# Editing a nanobody against sigma-70 region 4

The target is region 4 of sigma-70 from Anaerotignum: MTLEELREAQKISRDIIKLLDEKDKAEAAGDLAEVERLYHDMRICNYKLRTIKAAIDRIPDLRIRTAAICRYLLDMSWRDVAQHLGQEETPDGIRAALERHIRKCGGMYDE

The starting nanobody, numbered sequentially along its chain, is: EVQLVESGGGVVQPGGSLRLSCVASRIISDERPGAWYRQTPGNQRDWLATILSGGSTMYADSVKGRFTVSRDNAKNTVYLQMNSLRPEDTALYYCRDVDYFYWGQGTLVTVSS

This is the structural model for those sequences.
């Protein structure tokens, strides 16, 4: 798993919210065919996120695993992530530790 | 498919309390993780609180000390207890599944005199 894949998951998470907004508009307009098409697109996005989540779940370090979930899958800020990991964590510190871990172990979790 | 349904929204006076529930249509896991967000018109969905499978809880600064996320695994339900509500807490509240990333439909909370 690479940093590019993590950033793609973040984009997919944001895309789901856009799809939900479009679904709400389609429901209000009574366009049931569009609603079904949007749900189909969201299911594809959710499947991609679950695949990336499975790769994150293989990270042995709980701190790094939790940071990856919160930042890239839940779209929490690095500040929020650092606050929850402990008083001694900084936003830049946890980001750097995660990126260093992913670069060192890049591709090994895909096996 | 799993559906998430939020409930417990309504109109409440400033300083009041509400408890939101997020029920999954099927049992997802024994220790169901979940997250809560809210949205006001013209803005993005703001993350509020998360409960992870291991029971760890996390809160945004704007709600820390006032809101509590919890769960009842036997009922497939994640809760958001909201205390000391303020007019700026008026929003649509959404839950999200952390394992499969499903969203609920939202429940409206209005804090008004």
């Amino acid at each position: 798993m690479t940093l590019e894949e993590l950033r793609e998951a973040q984009k997919i998470s944001r895309d789901i919210i856009k799809l939900l907004d479009e679904k709400d508009k389609a429901e209000a307009a009574g366009d049931l065919a569009e609603v079904e098409r949007l749900y189909h697109d969201m299911r594809i996005c959710n499947y991609k996120l679950r695949t990336i989540k499975a790769a994150i779940d293989r990270i042995p370090d709980l701190r790094i695993r939790t940071a990856a979930i919160c930042r890239y899958l839940l779209d929490m800020s690095w500040r929020d992530v650092a606050q929850h990991l402990g008083q001694e964590e900084t936003p830049d510190g946890i980001r750097a530790a995660l990126e260093r871990h992913i670069r060192k172990c890049g591709g090994m979790y895909d096996e | 498919e799993v559906q998430l349904v939020e409930s417990g929204g309504g109109v409440v006076q400033p300083g009041g309390s509400l408890r939101l529930s997020c029920v999954a249509s099927r049992i997802i896991s024994d220790e169901r993780p979940g997250a809560w967000y809210r949205q006001t018109p013209g803005n993005q969905r703001d993350w509020l609180a998360t409960i992870l499978s291991g029971g760890s809880t996390m809160y945004a600064d704007s709600v820390k000390g006032r809101f509590t996320v919890s769960r009842d695994n036997a009922k497939n339900t994640v809760y958001l207890q909201m205390n000391s509500l303020r007019p700026e807490d008026t929003a649509l509240y959404y839950c999200r599944d952390v394992d499969y990333f499903y969203w609920g439909q939202g429940t409206l909370v209005t804090v008004s005199s």

Every structure and outcome here is a computed prediction, with no experiment to confirm it.

Step 1. Compared with the starting design, the S56->T/D99->E variant is predicted to be the stronger binder. Position 56, in CDR2, makes no lasting contact with either side chain. In CDR3, the longer glutamate keeps the salt bridge that aspartate made with target K53, while framework E1 loses its bridge to target R43. These contacts do not explain the gain, and neither edit can claim it alone. We carry both forward.

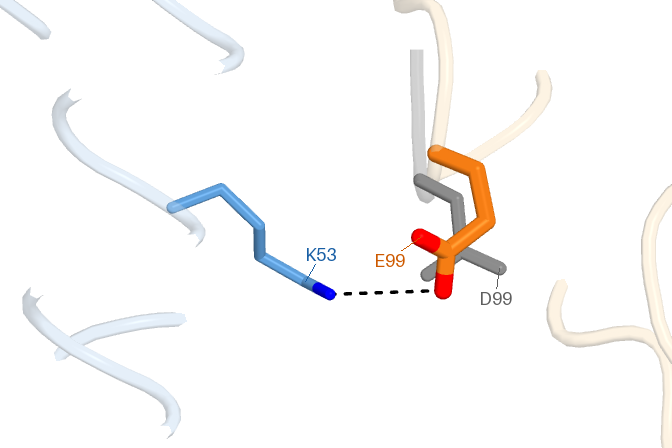
D99->E beside target K53, with the old side chain in gray, the new one in orange and target residues in blue. Here and below, any dashes link polar atoms that lie close in one sampled model; the discussion ignores those that don't recur across predictions.

Step 2. The predicted affinity for M58->R falls sharply. In CDR2, the methionine lies against target C70, M76 and H84, a fairly nonpolar patch. With arginine, no reliable complex emerges. A charged group may be hard to accommodate there in this version of the binder, and we keep methionine.

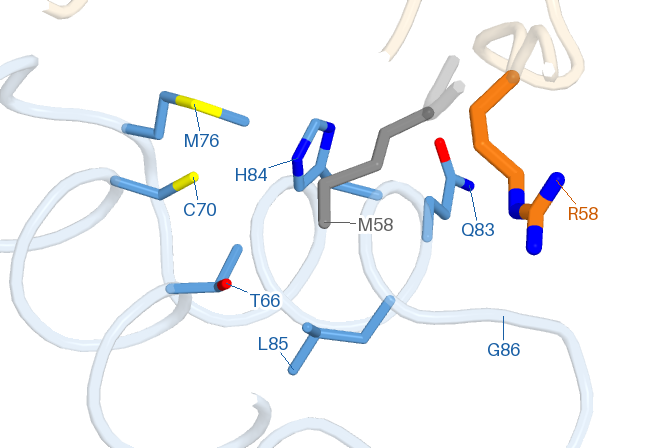
M58->R among target residues including C70, M76, Q83 and H84.

Step 3. Swap in T50->Y and we expect a much weaker binder. The small CDR2 threonine rests against target L74, whereas the tyrosine variant cannot be placed on the target with confidence. The likeliest reading is that a large ring does not fit in this space, so we drop the edit.

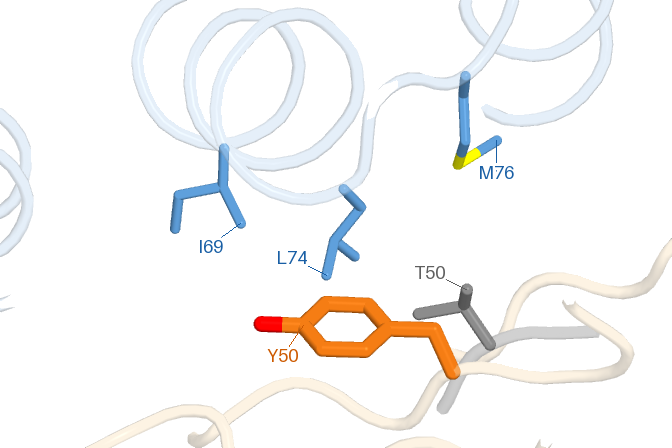
T50->Y near target I69, L74 and M76.

Step 4. Against the best design so far, the T50->V variant is predicted to be the tighter binder. Valine is about the size of threonine, with a methyl in place of the hydroxyl, which plausibly makes it a better neighbor for target L74. Elsewhere, binder Q44, R45 and L52 gain contacts with target I17, L20 and T66, respectively. Hydrogen bonds are lost from binder Y37 and R96 to the target backbone, and from binder D61 to target Q83. The trade seems to favor close packing, and V50 stays.

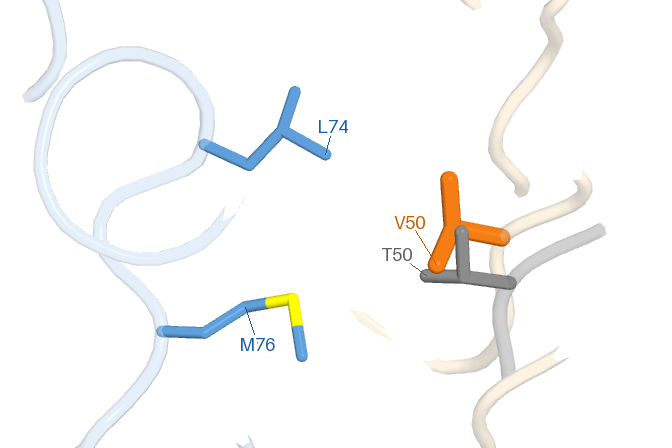
T50->V beside target L74 and M76.

Step 5. For T57->D/M58->R, the predicted affinity is badly compromised. Before the edits, the backbone of binder T57 hydrogen-bonds to target H84, and M58 covers target C70, M76 and H84. Afterward, there is no dependable pose to inspect. Two adjacent charges may disturb this stretch of CDR2, but we cannot separate their effects. Neither is kept.

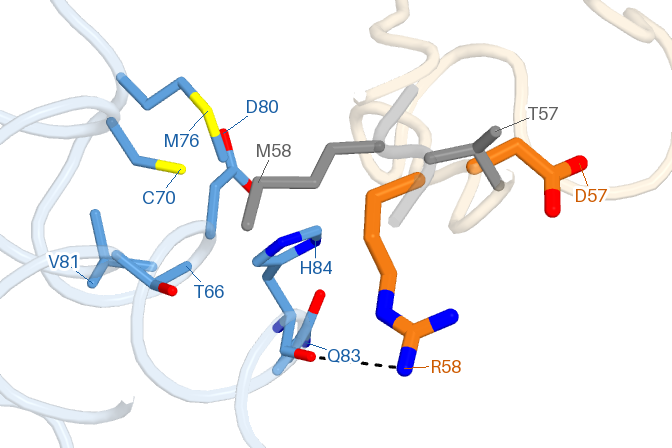
T57->D/M58->R near target C70, M76, D80, V81, Q83 and H84.

Step 6. Put in P33->E and the nanobody is expected to bind much like the best design so far. The CDR1 proline has no regular partner on the target. Glutamate forms a salt bridge with target K53, but also comes close to the negative charge of target D57, and framework W47 loses contact with target D80. The gains and costs may cancel, and we stay with proline.

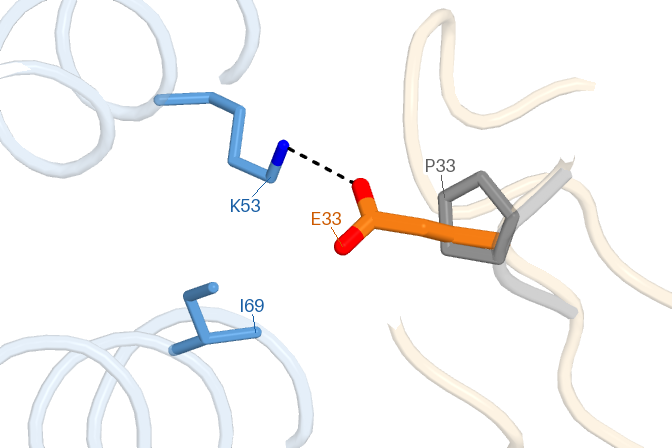
P33->E near target K53 and I69.

Step 7. Next to the best design so far, the F101->Y variant is modelled as a far weaker binder. Both rings, in CDR3, sit against target L49, R50, K53 and L73, so the added hydroxyl may be poorly tolerated among the leucines and the long side-chain stems. The backbone hydrogen bond from position 101 to target N46 disappears, as does the contact of binder Q44 with target I17. The three hydrogen bonds lost in step 4 return, evidently without compensating. Phenylalanine stays.

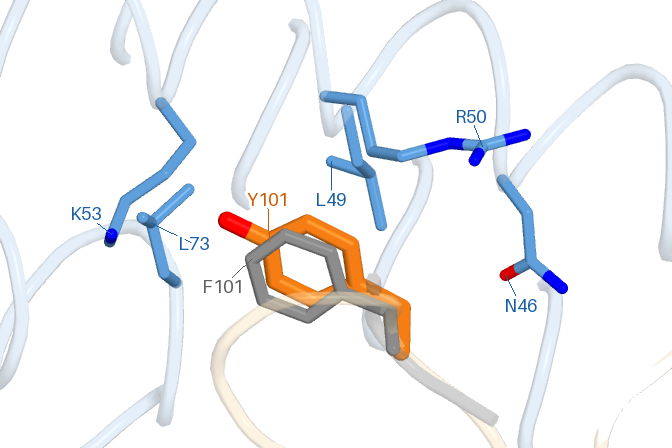
F101->Y among target N46, L49, R50, K53 and L73.

Step 8. The modelled affinity for E99->Q/F101->G drops steeply, and no convincing complex forms. Glutamine removes the charge that pairs with target K53, although it also removes a possible repulsion from target D57. Glycine takes away the whole ring that fills the site by target L49 and L73. Either loss could matter, and we reject the pair.

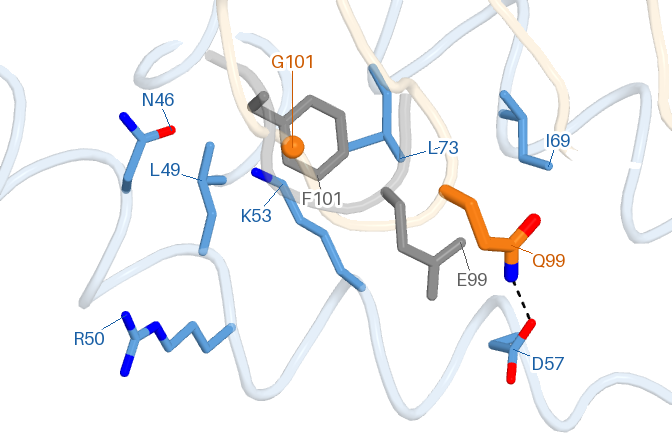
E99->Q/F101->G near target L49, R50, K53, D57 and L73.

Step 9. Bring in L52->G/Y59->F and the prediction is a much weaker binder. In CDR2, L52 leans on target T66, and Y59 only grazes target Q83 and H84. Neither replacement holds a contact. Framework Q44 and R45 also let go of target I17 and L20, though a few hydrogen bonds appear elsewhere. The missing leucine side chain is a plausible cause, but it is not tested alone. We discard both edits.

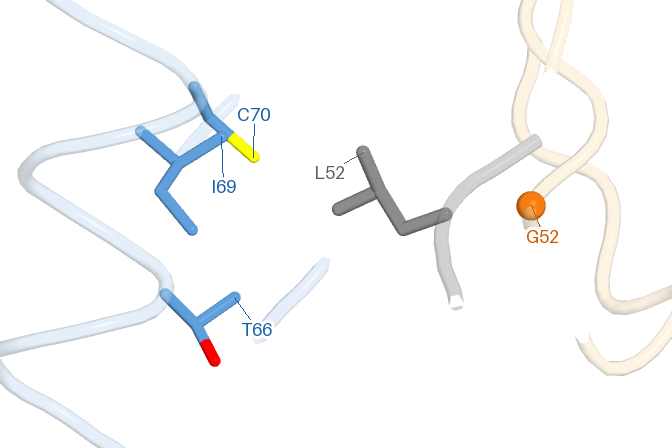
L52->G near target T66, I69 and C70.

Step 10. Relative to the best design so far, the Y59->H/F101->V variant is predicted to bind far more weakly. Its position on the target is uncertain, so we reason from the old contacts. Binder Y59 contributes little, whereas F101 is nestled against target L49, R50, K53 and L73. Valine is hydrophobic but may be too short to fill that site, and histidine could share the blame. Neither goes forward.

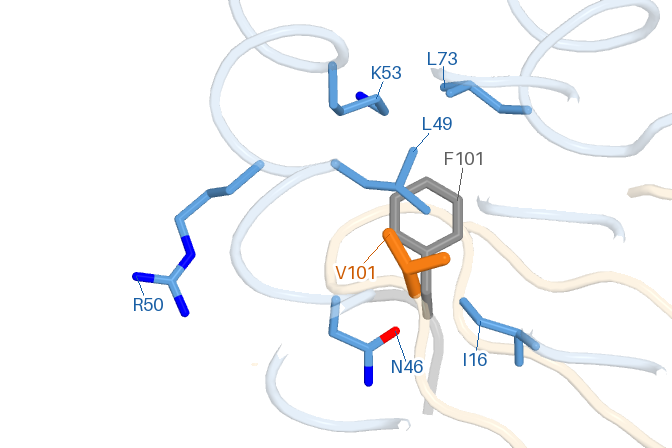
F101->V near target N46, L49, R50, K53 and L73.

Step 11. Predicted binding for L52->T/T57->S is much poorer. The shorter, more polar residue at 52 no longer reaches target T66, and position 57 loses its backbone hydrogen bond to target H84. Binder Y37 and R96 regain their bonds to the target backbone, while Q44 leaves target I17. These modest substitutions appear to loosen CDR2 at two points, so we set them aside.

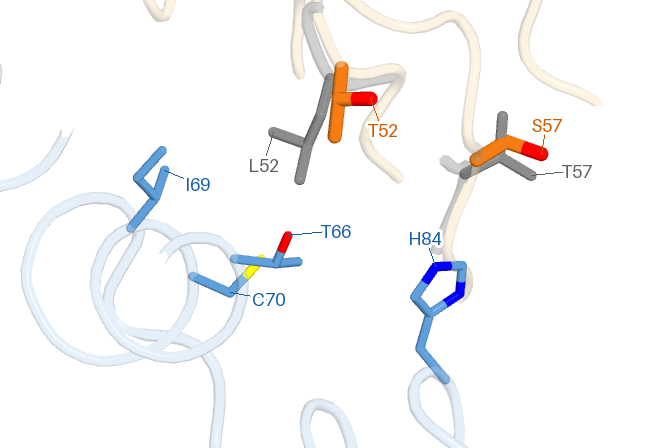
L52->T/T57->S near target T66, I69, C70 and H84.

Step 12. Swap in Y59->T/Y100->Q and we expect binding on a par with the best design so far. Binder T59 makes a backbone hydrogen bond to target H84. In CDR3, Q100 lies along target R50 as tyrosine did, adding hydrogen bonds through both its backbone and its side chain. The extra bonds bring no clear benefit, perhaps because they merely replace bonds to water. We keep both tyrosines.

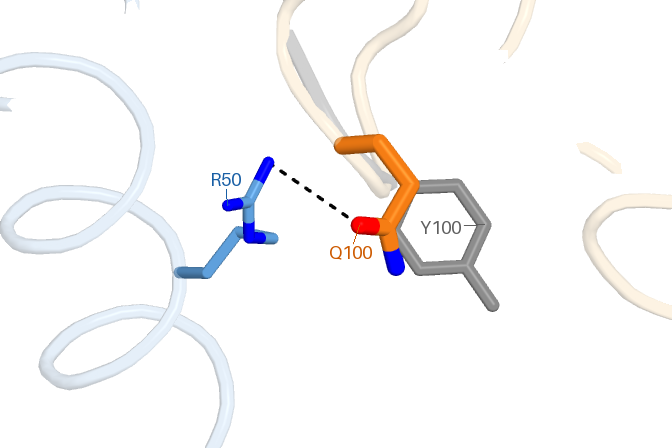
Y100->Q beside target R50.

Step 13. Set against the best design so far, the L52->F/Y100->V variant is expected to be much the weaker binder. The ring at 52 meets target L74 instead of T66, and V100 only brushes target N46 and R50. The framework loses contacts with target I17 and L20, along with the salt bridge from binder D61 to target R79, while Y37 and R96 again bond to the target backbone. The bulkier ring may shift the whole binder, though the edits are not separated here. Both are dropped.

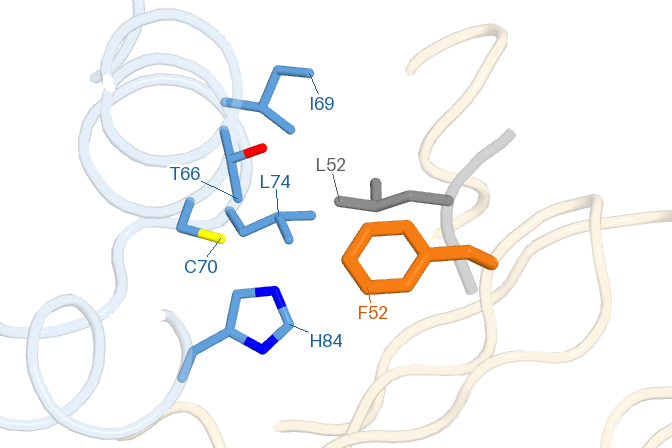
L52->F near target T66, I69, C70, L74 and H84.

Step 14. The predicted affinity for P33->E/M58->R is improved. Binder E33 again pairs with target K53, close to D57. R58 gives up methionine's contacts with target C70 and H84, lies along M76 and Q83, and hydrogen-bonds to the backbone of V81 and Q83. Backbone carbonyls are natural partners for an arginine tip. Binder L52 and T56 also gain contacts with target I69 and T66, respectively, and Y100 adds a backbone bond to target R50.

E33 alone made little difference in step 6, and both earlier R58 variants, which lacked E33, fared badly. Perhaps E33 steadies a pose in which arginine can reach its partners, although we never see R58 as the only edit to the V50 design. We carry the pair forward.

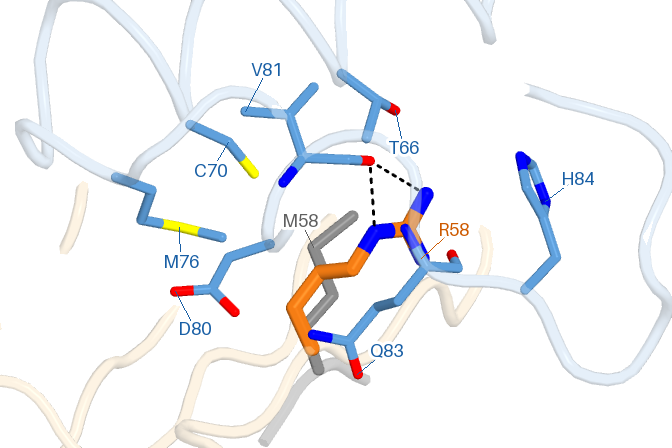
M58->R among target residues including M76, V81, Q83 and H84.

Step 15. With Y100->V/Y102->T, the nanobody is expected to bind about as well as the best design so far. V100 still touches target R50 but loses the backbone hydrogen bond. Position 102 trades a glancing contact with target R50 for one with N46. Binder F101 and W103 pick up target N46 and I16, while T56 leaves target T66. Valine is tolerated here, which points suspicion toward F52 in step 13, albeit in a different background. We adopt neither edit.

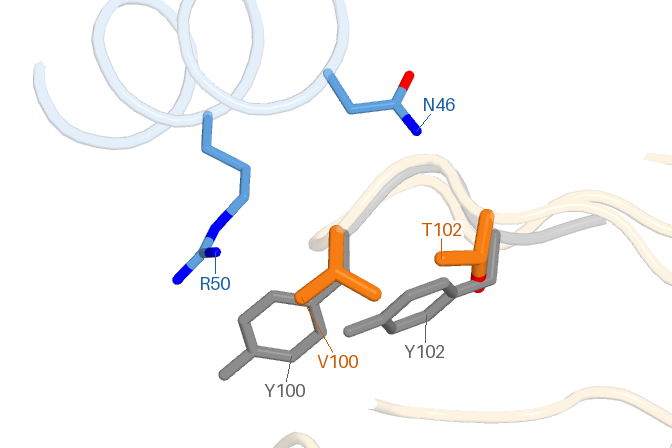
Y100->V/Y102->T near target N46 and R50.

Step 16. Versus the best design so far, the Y100->F variant is predicted to be an equally good binder. Phenylalanine preserves both the packing against target R50 and the backbone hydrogen bond to it. The hydroxyl therefore seems dispensable at this position, and with nothing gained, we keep tyrosine.

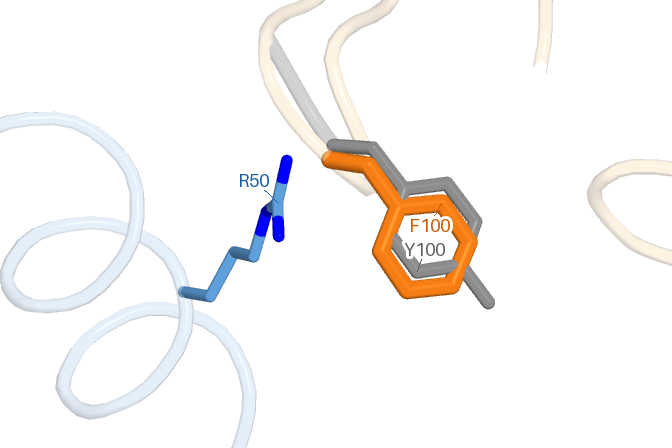
Y100->F beside target R50.

Step 17. For E33->D/Y100->P, the computed affinity falls a long way, and no trustworthy pose remains. The shorter aspartate may struggle to reach target K53. Proline restricts the backbone and has no amide hydrogen, so it could distort CDR3 right beside binder F101. We cannot tell which matters more, and we reject both.

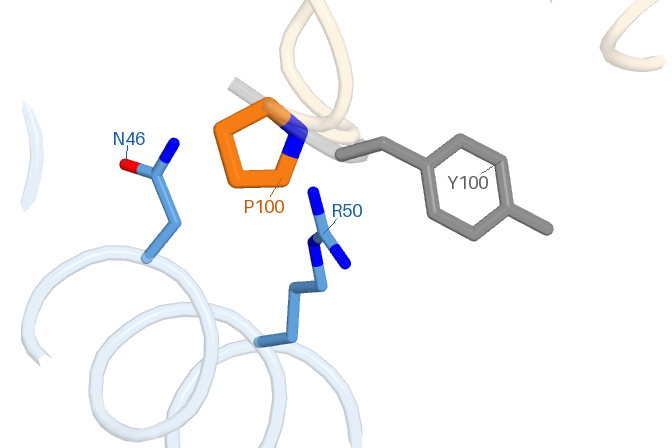
Y100->P near target N46 and R50, with the variant laid onto the earlier design's pose.

Step 18. Introduce F101->Y into the design carrying E33 and R58, and we expect a far weaker binder. The ring still meets target L49, R50, K53 and L73, but binder Q44 and T56 lose their contacts with target I17 and T66. As in step 7, one added hydroxyl is costly, plausibly because it finds no good partner in this site. We keep phenylalanine.

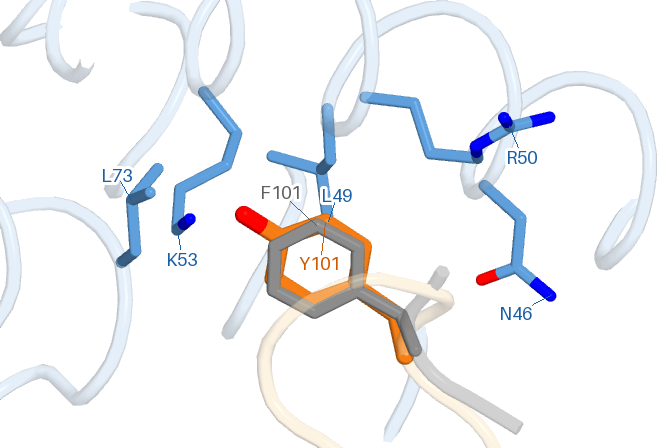
F101->Y among target N46, L49, R50, K53 and L73.

The best design overall is the one from step 14, carrying P33->E/T50->V/S56->T/M58->R/D99->E. Its interface is modelled with confidence, and it is predicted to bind far better than the start.

Its sequence is: EVQLVESGGGVVQPGGSLRLSCVASRIISDEREGAWYRQTPGNQRDWLAVILSGGTTRYADSVKGRFTVSRDNAKNTVYLQMNSLRPEDTALYYCRDVEYFYWGQGTLVTVSS

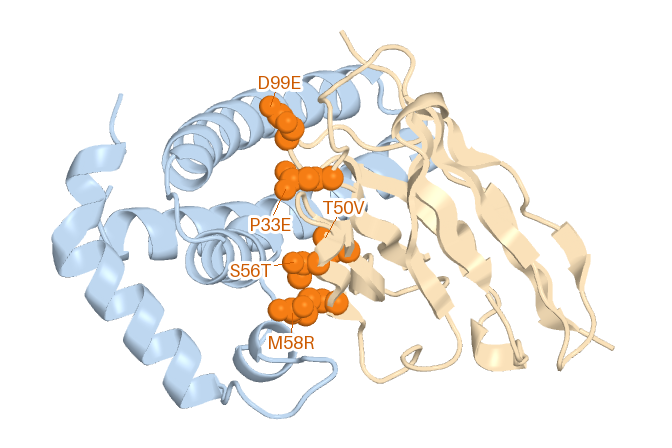
The final complex, with the target in pale blue, the binder in pale orange and side chains that differ from the start as orange spheres.

So what does this target want from a binder? The predictions favor a well-fitted nonpolar core. That means phenylalanine at binder position 101, against target L49, R50, K53 and L73, and a small hydrophobic valine at 50, joining V98 on target L74. Leucine at 52 suits target T66 and I69. The framework extends this surface, with Q44, R45 and W103 over target I17 and L20, and W47 on target M76 and D80, although none of these is edited here.

Around that core, the predictions favor glutamate at 33 together with arginine at 58, the first pairing with target K53 and the second bonding to the target backbone at V81 and Q83. Binder D61 adds a salt bridge to target R79. E99 remains, but it now sits near target D57 without its bridge to K53. Position 100 is permissive, with glutamine, valine and phenylalanine each appearing in a variant that holds its ground.

The clearest things to avoid are tyrosine at 50 or 101, and arginine at 58 without E33. Shrinking 101, replacing L52 or T57, and putting proline at 100 also look risky, though each is seen only alongside another edit. Throughout, the predictions favor preserving the fit of the core over simply adding hydrogen bonds.